Stepwise substitutions in a nanobody against a TonB family protein

The target is a TonB family protein from Burkholderiales, and the sequence shown may be one domain of it. TonB proteins are best known for passing energy from the inner membrane to transporters in the outer membrane of Gram-negative bacteria. The binder is a nanobody, a single antibody domain that reaches its target mainly through three loops, CDR1, CDR2 and CDR3.

Target sequence: MAVESTPSASPAPSNAASATATTSATSSATLVSASAPSGPPGPPAPRIELPSASARYLNNPPPRYPPLSRRLGEQGKVVLRVRIEVDGTASQAEIHTSSGYARLDQTALQTVLTWRYVPGTRNGVPEAMWFNIPINFVLE

Starting binder sequence: QVQLVESGGGLVQVGGSLRLSCVVSGSDISYKSIGWYRQAPGKRREMVADIYANGRTNYAGSVKGRFTISRDNAKKTSYLQMNNVKPEDTGVYYCRLSSPNDYWGQGTQVTVSS

Residues in both chains are numbered sequentially along the sequences shown, so the binder's numbers do not follow an antibody scheme. All structures here are computed models, and every verdict on binding is read from those models; nothing has been measured in the laboratory.

The site on the target combines a strand edge, a helix and nearby loops. Ser91, Gln92, Ala93 and Glu94 lie in a strand, with Arg81 and Trp130 in other strand segments. Gln106, Leu109, Gln110 and Leu113 lie in helices. Glu85, Asp87, Thr89 and Ala90 sit in loops. The surface therefore offers greasy leucines, an aromatic ring, polar amides and charges of both signs. Each step below changes the working design, meaning the best design so far, and asks how predicted binding responds.

1. Tyr31 sits in CDR1 of the binder. In the starting design the model does not place it reliably, so its contacts cannot be read. What's the verdict on Tyr31 to Phe, which removes only the ring's hydroxyl group?
Result: Favourable: predicted binding improves, and Phe31 enters the working design. It is now modelled against the target's Gln106, Leu109, Gln110 and Leu113, while its backbone hydrogen-bonds to the backbone of Ala93. A likely reason is that a purely hydrophobic ring suits the leucines better than one carrying a polar hydroxyl.

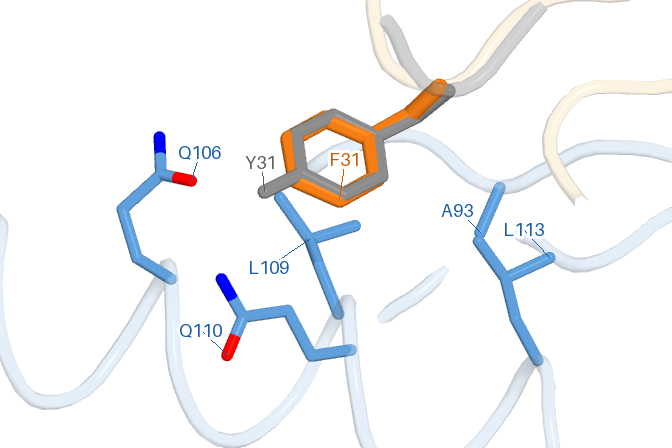
Close-up of Tyr31 to Phe, with the old side chain in gray, the new one in orange and the target's Ala93, Gln106, Leu109, Gln110 and Leu113 in blue. The close-ups each come from a single predicted structure, whose polar contacts are dashed; some don't hold up in repeat predictions, and the text doesn't count them.

2. The binder's Phe31 now lies against the target's Gln106, Leu109, Gln110 and Leu113, with a backbone-to-backbone hydrogen bond to Ala93. With Phe31 to Asn, is binding to the target tightened or loosened?
Result: Loosened, by the look of the prediction, so Phe31 stays. The model no longer settles on a reliable placement, and no new contacts can be described. Asparagine is smaller and polar, which probably makes it a poor partner for Leu109 and Leu113.

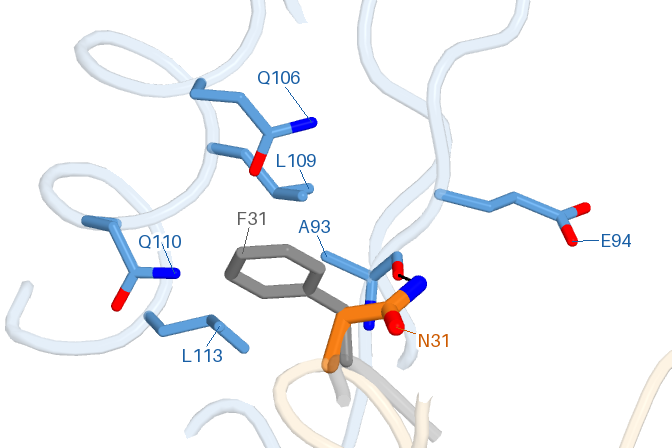
Close-up of Phe31 to Asn, with the target's Ala93, Glu94, Gln106, Leu109, Gln110 and Leu113.

3. Next to it in CDR1, the binder's Lys32 makes only a marginal contact with the target's Gln92. Determine whether the Lys32 to Leu variant retains, exceeds or falls short of the working design's binding.
Result: It is predicted to exceed it, and Leu32 is carried forward. Leu32 itself still makes only light contact, now with Ser91, Gln92 and Ala93, while the neighbouring binder residue Ser33 comes to rest against Gln92. Losing lysine's charge may let this part of the loop settle closer, though such slight contacts explain the gain only in part.

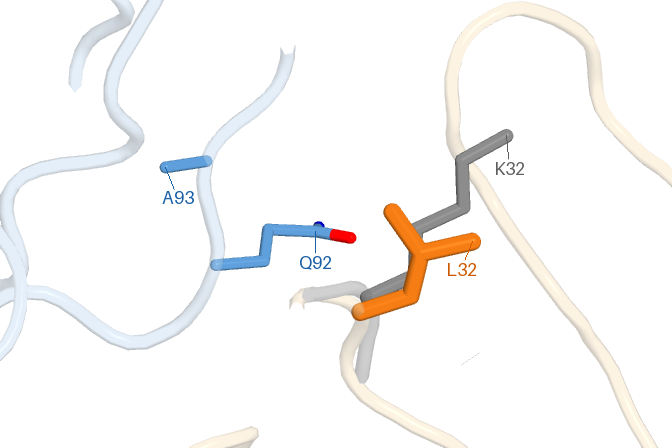
Close-up of Lys32 to Leu, with the target's Gln92 and Ala93.

4. Back at position 31, the binder's Phe31 still fills its place against the target's Gln106, Leu109, Gln110 and Leu113 and keeps its backbone bond to Ala93. Judge the Phe31 to Asp variant: does binding to the target drop?
Result: Yes, the predicted drop is large, and Phe31 is retained. The model offers no dependable placement for the variant. Aspartate brings a full negative charge to a spot lined partly by leucines, and that is the probable difficulty.

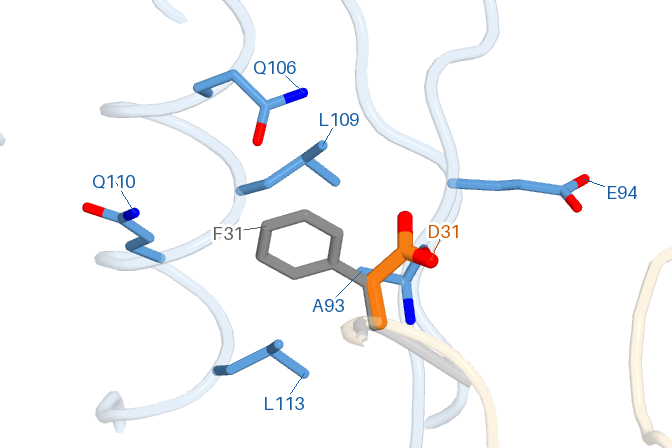
Close-up of Phe31 to Asp, the variant laid onto the earlier design's pose, with the target's Ala93, Glu94, Gln106, Leu109, Gln110 and Leu113.

5. In CDR2, the binder's Tyr52 lies against the target's Glu85 and Ser91. Is it true that Tyr52 to Gly would leave binding to the target unaffected?
Result: No, binding would fall far below that of the working design, according to the prediction. Tyr52 therefore stays. Once again the variant's placement is too uncertain for its contacts to be read. Glycine has no side chain to replace the tyrosine's broad surface, which is the likely reason.

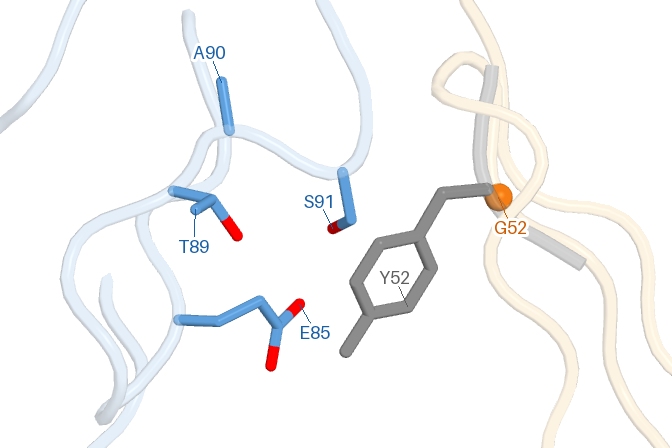
Close-up of Tyr52 to Gly, with the target's Glu85, Thr89, Ala90 and Ser91.

6. In CDR3, the binder's Pro100 grazes the target's Glu94 and does little else. What's the verdict on Pro100 to Gln?
Result: Favourable: modelled binding improves, and Gln100 joins the working design. Gln100 now lies against Arg81, and its backbone hydrogen-bonds to Glu94. There is some rearrangement nearby: Ser98 of the binder now bonds to Gln92 through its backbone instead of its side chain, while Ser99 loses its hydrogen bond to Glu94 and its contact with Trp130. The longer side chain's reach to Arg81 may help outweigh those losses.

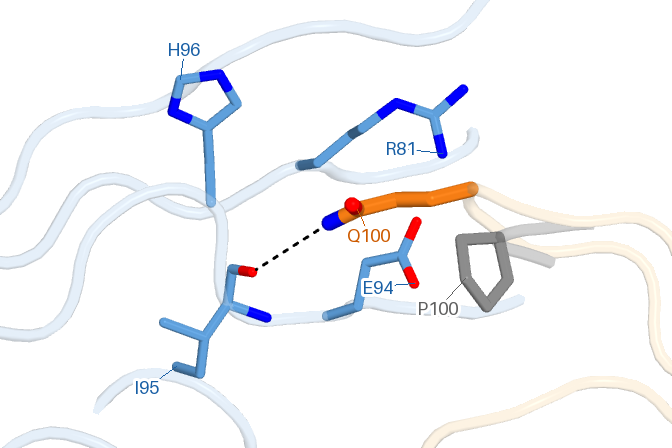
Close-up of Pro100 to Gln, with the target's Arg81, Glu94, Ile95 and His96.

7. This step combines Leu32 to Thr in CDR1 with Ser98 to Gly, Gln100 to Phe and Asn101 to Asp in CDR3. In the working design, Leu32 lightly touches the target's Gln92, Ala93 and Glu94; Ser98 bonds to Gln92 through its backbone; Gln100 lies against Arg81 and bonds to Glu94 through its backbone; Asn101 has no steady contact. With all four substitutions, is binding to the target tightened or loosened?
Result: Tightened, by the look of the model, and all four are carried forward. Phe100 now covers both Arg81 and Trp130 and keeps the backbone bond to Glu94. Thr32 and Gly98 make only light contacts, and Asp101 makes none that lasts. Elsewhere on the binder, hydrogen bonds appear from Ser33 to Gln92, Arg56 to Thr89 and Ser99 to Glu94. An aromatic ring beside Trp130 plausibly contributes, but the four changes came together and their effects cannot be separated.

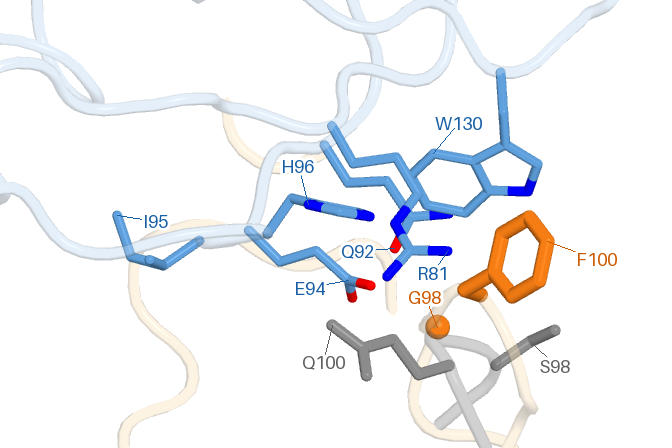
Close-up of Gln100 to Phe and Ser98 to Gly, with the target's Arg81, Gln92, Glu94, Ile95, His96 and Trp130.

8. The binder's Phe100 now rests on the target's Arg81 and Trp130, and its backbone bonds to Glu94. Determine whether the Phe100 to Trp variant retains, exceeds or falls short of the working design's binding.
Result: It is predicted to fall far short, so Phe100 remains. No reliable placement emerges, and the new contacts are unknown. Tryptophan is also aromatic but larger, so the space here may be too tight for it.

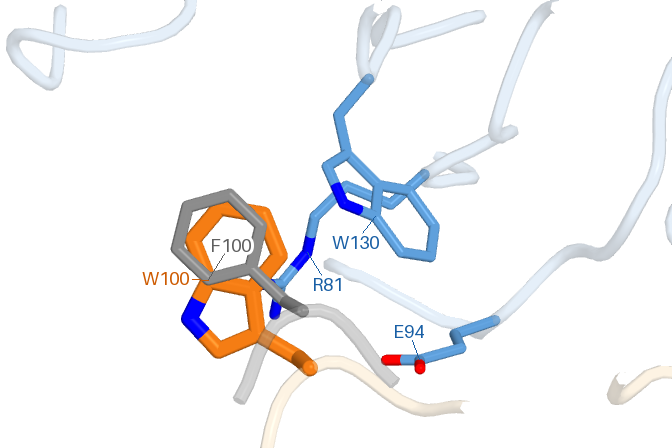
Close-up of Phe100 to Trp, with the target's Arg81, Glu94 and Trp130.

9. Two substitutions are made together: Thr32 to Ser in CDR1 and Asn54 to Ala in CDR2. The binder's Thr32 brushes the target's Ser91 and Gln92, and Asn54 brushes Ala90. Judge the double variant: does binding to the target drop?
Result: No, it climbs in the prediction, and both changes enter the working design. Ser32 touches the same residues as lightly as before, and Ala54 has no steady contact. The one clear gain is elsewhere, where the backbone of the binder's Ser99 now hydrogen-bonds to Gln92. The contacts do not show why either substitution should bring this about, nor which of them matters more.

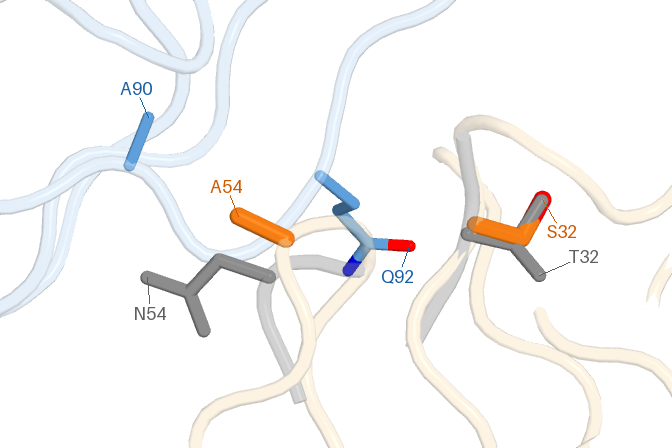
Close-up of Thr32 to Ser and Asn54 to Ala, with the target's Ala90 and Gln92.

10. In CDR3, the binder's Ser99 holds the target's strand in two ways: its backbone hydrogen-bonds to Gln92, and its side chain hydrogen-bonds to Glu94. Is it true that Ser99 to Tyr would leave binding to the target unaffected?
Result: No, binding would drop sharply, as the model has it, and Ser99 is kept. The variant has no trustworthy placement. Tyrosine also carries a hydroxyl, so the likelier problem is its much greater bulk.

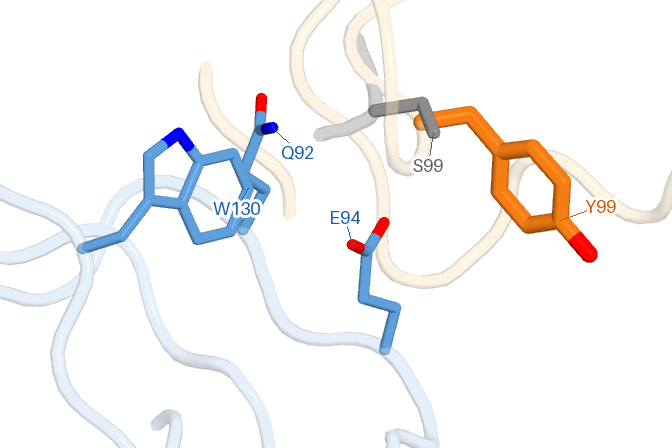
Close-up of Ser99 to Tyr, with the target's Gln92, Glu94 and Trp130.

11. In CDR1, the binder's Ser33 lies against the target's Gln92 and hydrogen-bonds to it through both backbone and side chain. What's the verdict on Ser33 to Ala, which removes the side-chain hydroxyl?
Result: Neutral. Predicted binding is about the same, and the working design keeps Ser33. Ala33 still lies against Gln92 and keeps the backbone bond, but the side-chain bond is gone, as is the backbone bond from Ser99 to Gln92. The serine's hydroxyl therefore seems to add little, perhaps because the remaining contacts hold this small residue in place.

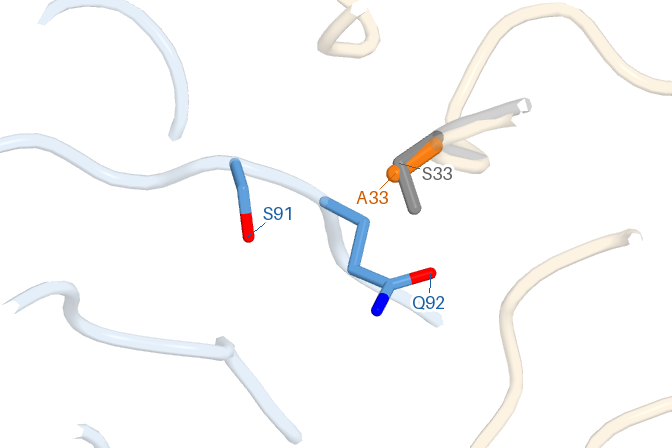
Close-up of Ser33 to Ala, with the target's Ser91 and Gln92.

12. Four substitutions arrive together: Phe31 to Tyr and Ser33 to Lys in CDR1, with Gly98 to Glu and Phe100 to Pro in CDR3. In the working design, the binder's Phe31 lies against the target's Gln106, Leu109, Gln110 and Leu113 and bonds to Ala93 through its backbone; Ser33 contacts and bonds to Gln92; Gly98 only grazes Gln92; Phe100 covers Arg81 and Trp130 and bonds to Glu94. With this set, is binding to the target tightened or loosened?
Result: Loosened, and by a wide margin, in the prediction; none of the four is kept. Tyr31 retains its backbone bond and most of its neighbours but loses Gln106. Lys33 still lies against Gln92 without hydrogen-bonding to it, Glu98 only grazes it, and Pro100 reaches just Glu94. Ser99 also loses its bonds to Gln92 and Glu94. Losing the aromatic ring at position 100 is a plausible part of the cause, but no single change can be blamed.

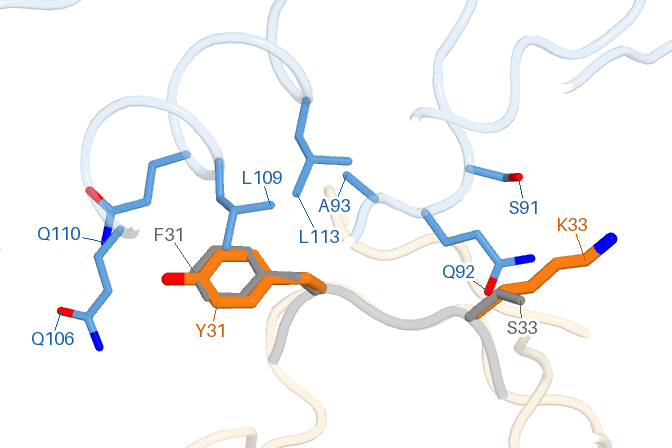
Close-up of Phe31 to Tyr and Ser33 to Lys, with the target's Ser91, Gln92, Ala93, Gln106, Leu109, Gln110 and Leu113.

13. This step pairs Phe31 to Arg in CDR1 with Phe100 to Ala in CDR3. The binder's Phe31 occupies the spot beside the target's Leu109 and Leu113, between Gln106 and Gln110, and bonds to Ala93; Phe100 covers Arg81 and Trp130 and bonds to Glu94. Determine whether the double variant retains, exceeds or falls short of the working design's binding.
Result: It falls far short, by prediction, and both phenylalanines stay. Neither new residue can be placed with confidence. The pair gives up both aromatic rings at once, which is probably costly, though the share owed to each position is unknown.

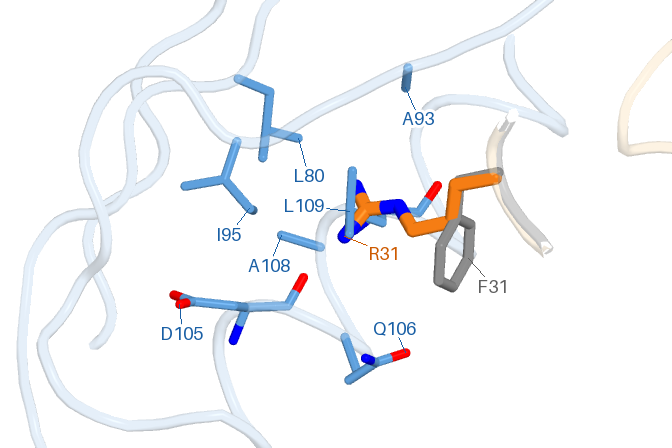
Close-up of Phe31 to Arg, the variant laid onto the earlier design's pose, with the target's Leu80, Ala93, Ile95, Asp105, Gln106, Ala108 and Leu109.

14. Tyr52 to Gly is tried again, now in a working design whose CDR1, CDR2 and CDR3 have all changed since step 5. The binder's Tyr52 still lies against the target's Glu85 and Ser91. Judge the variant: does binding to the target drop?
Result: Yes, it drops a long way in the prediction, just as before, and Tyr52 is retained. The variant's placement is again unreliable. The improvements made elsewhere do not appear to compensate for the missing aromatic side chain.

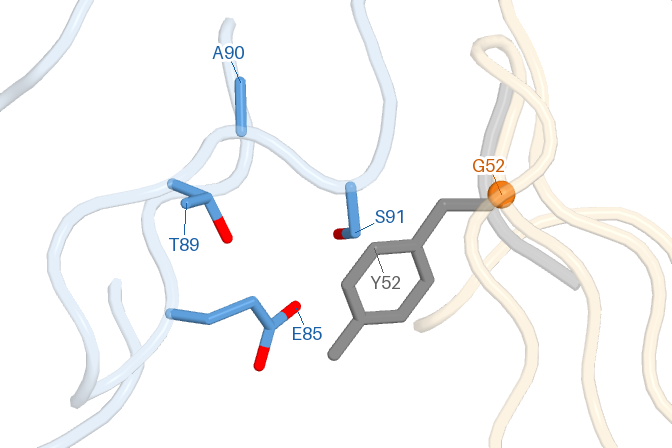
Close-up of Tyr52 to Gly, the variant laid onto the earlier design's pose, with the target's Glu85, Thr89, Ala90 and Ser91.

15. The binder's Ser99 still bonds to the target's Gln92 through its backbone and to Glu94 through its side chain. Is it true that Ser99 to Gly would leave binding to the target unaffected?
Result: No, binding would drop, the model suggests, and Ser99 stays. Gly99 keeps the backbone bond to Gln92 but loses the one to Glu94. With no side chain, glycine cannot replace that polar contact, which probably accounts for at least part of the loss.

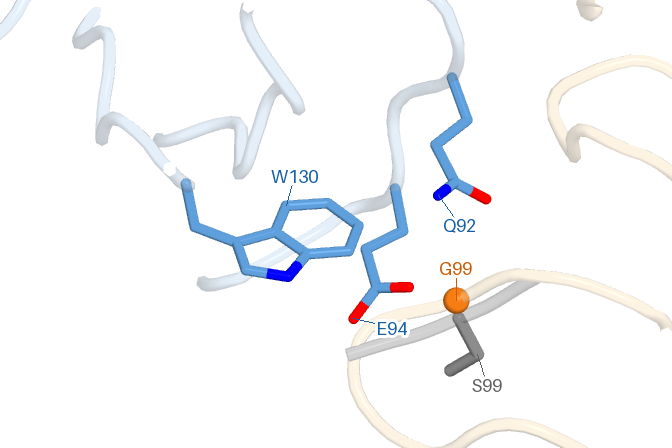
Close-up of Ser99 to Gly, with the target's Gln92, Glu94 and Trp130.

16. In CDR3, the binder's Phe100 continues to cover the target's Arg81 and Trp130, with its backbone bonded to Glu94. What's the verdict on Phe100 to Leu, which keeps a hydrophobic side chain but gives up the ring?
Result: Unfavourable, with weaker predicted binding, so Phe100 remains. Leu100 still rests on Arg81 and Trp130, yet the backbone bond to Glu94 disappears. That loss, together with the missing aromatic ring, may explain the result.

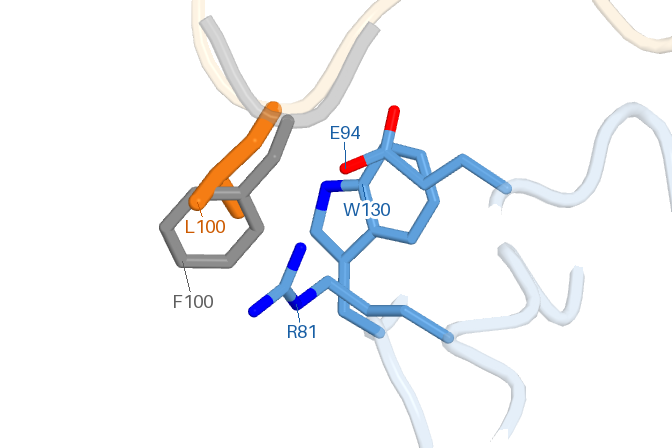
Close-up of Phe100 to Leu, with the target's Arg81, Glu94 and Trp130.

17. In CDR1, the binder's Phe31 keeps its place against the target's Gln106, Leu109, Gln110 and Leu113 and its backbone bond to Ala93. With Phe31 to Trp, is binding to the target tightened or loosened?
Result: Loosened, by the look of the prediction, and Phe31 is kept. Trp31 touches the same target residues and retains the bond to Ala93, but the binder's Ser99 loses its backbone bond to Gln92. The larger ring system may fit less comfortably, though the local contacts alone do not show it.

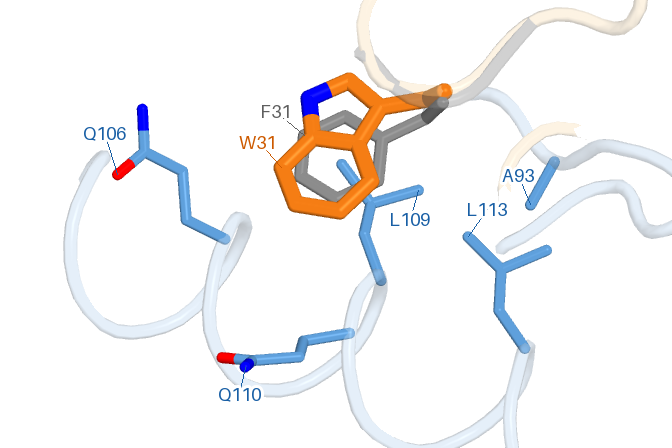
Close-up of Phe31 to Trp, with the target's Ala93, Gln106, Leu109, Gln110 and Leu113.

18. Four substitutions are made at once: Ser32 to Asp and Ser33 to Arg in CDR1, Arg56 to Asn in CDR2, and Ser99 to Val in CDR3. In the working design, the binder's Ser32 brushes the target's Ser91 and Gln92; Ser33 contacts and bonds to Gln92; Arg56 forms a salt bridge with Asp87; Ser99 bonds to Gln92 and Glu94. Determine whether this variant retains, exceeds or falls short of the working design's binding.
Result: It is predicted to fall far short, and all four original residues stay. None of the new residues has a dependable placement. Asparagine is uncharged and cannot form a salt bridge with Asp87, which may contribute, but the effects of the four changes cannot be told apart.

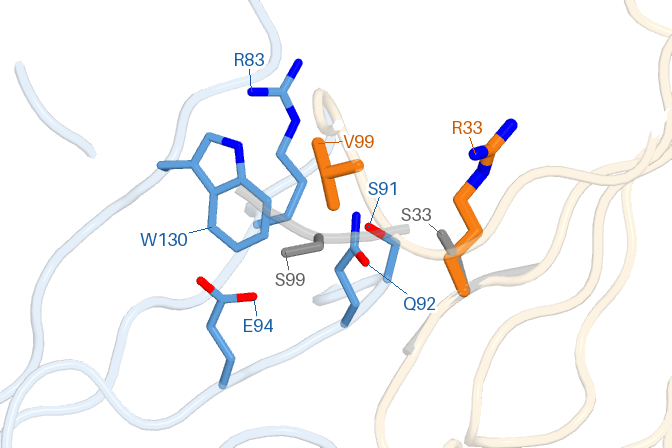
Close-up of Ser99 to Val and Ser33 to Arg, the variant laid onto the earlier design's pose, with the target's Arg83, Ser91, Gln92, Glu94 and Trp130.

The best design overall is the one reached at step 9. Relative to the start it carries Phe31, Ser32, Ala54, Gly98, Phe100 and Asp101, and its predicted binding is far better.

Final binder sequence: QVQLVESGGGLVQVGGSLRLSCVVSGSDISFSSIGWYRQAPGKRREMVADIYAAGRTNYAGSVKGRFTISRDNAKKTSYLQMNNVKPEDTGVYYCRLGSFDDYWGQGTQVTVSS

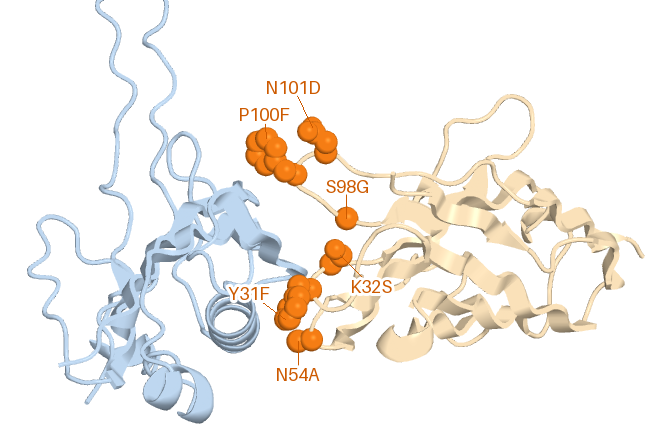
The whole final complex, with the target in pale blue, the binder in pale orange and the side chains that differ from the start as orange spheres.

What this target wants from a binder, as far as the predictions go, is two well-fitted aromatic contacts joined by small residues that follow the strand from Ser91 to Glu94. At position 31 the predictions favor phenylalanine, set against Leu109 and Leu113 with Gln106 and Gln110 around them. Tyrosine, asparagine, aspartate and tryptophan all look weaker there, and arginine appeared only in a pair that failed. At position 100 they favor phenylalanine over Arg81 and Trp130. Leucine is predicted to be weaker and tryptophan much weaker, while alanine and a return to proline were seen only alongside other changes.

Tyr52 is the firmest lesson in CDR2, since its loss to glycine is predicted to be severe in two different backgrounds. Arg56 pairs with Asp87, so a positive charge makes sense there, although its replacement was tested only within a group. Ala53 also sits at the modelled interface, bonded to Ser91 through its backbone and resting on Leu113, but it was never varied.

Along the strand, small residues are favored. Serine at 99 is predicted to beat glycine, which lacks the bond to Glu94, and to beat the bulky tyrosine by far. At 33, serine and alanine look equivalent, so the side-chain hydroxyl seems optional; lysine and arginine there appeared only in groups that failed. At 32, replacing lysine with leucine helped, and threonine and then serine arrived in improving combinations, so an uncharged residue seems the safer choice. The separate contributions of Ala54, Gly98 and Asp101 remain unknown.

The changes to avoid, then, are polar or charged residues at 31, oversized rings at 31 and 100, bulk at 99, and the loss of the aromatic side chain at 52. All of this is what the models favor, and whether any of these designs truly binds remains to be tested.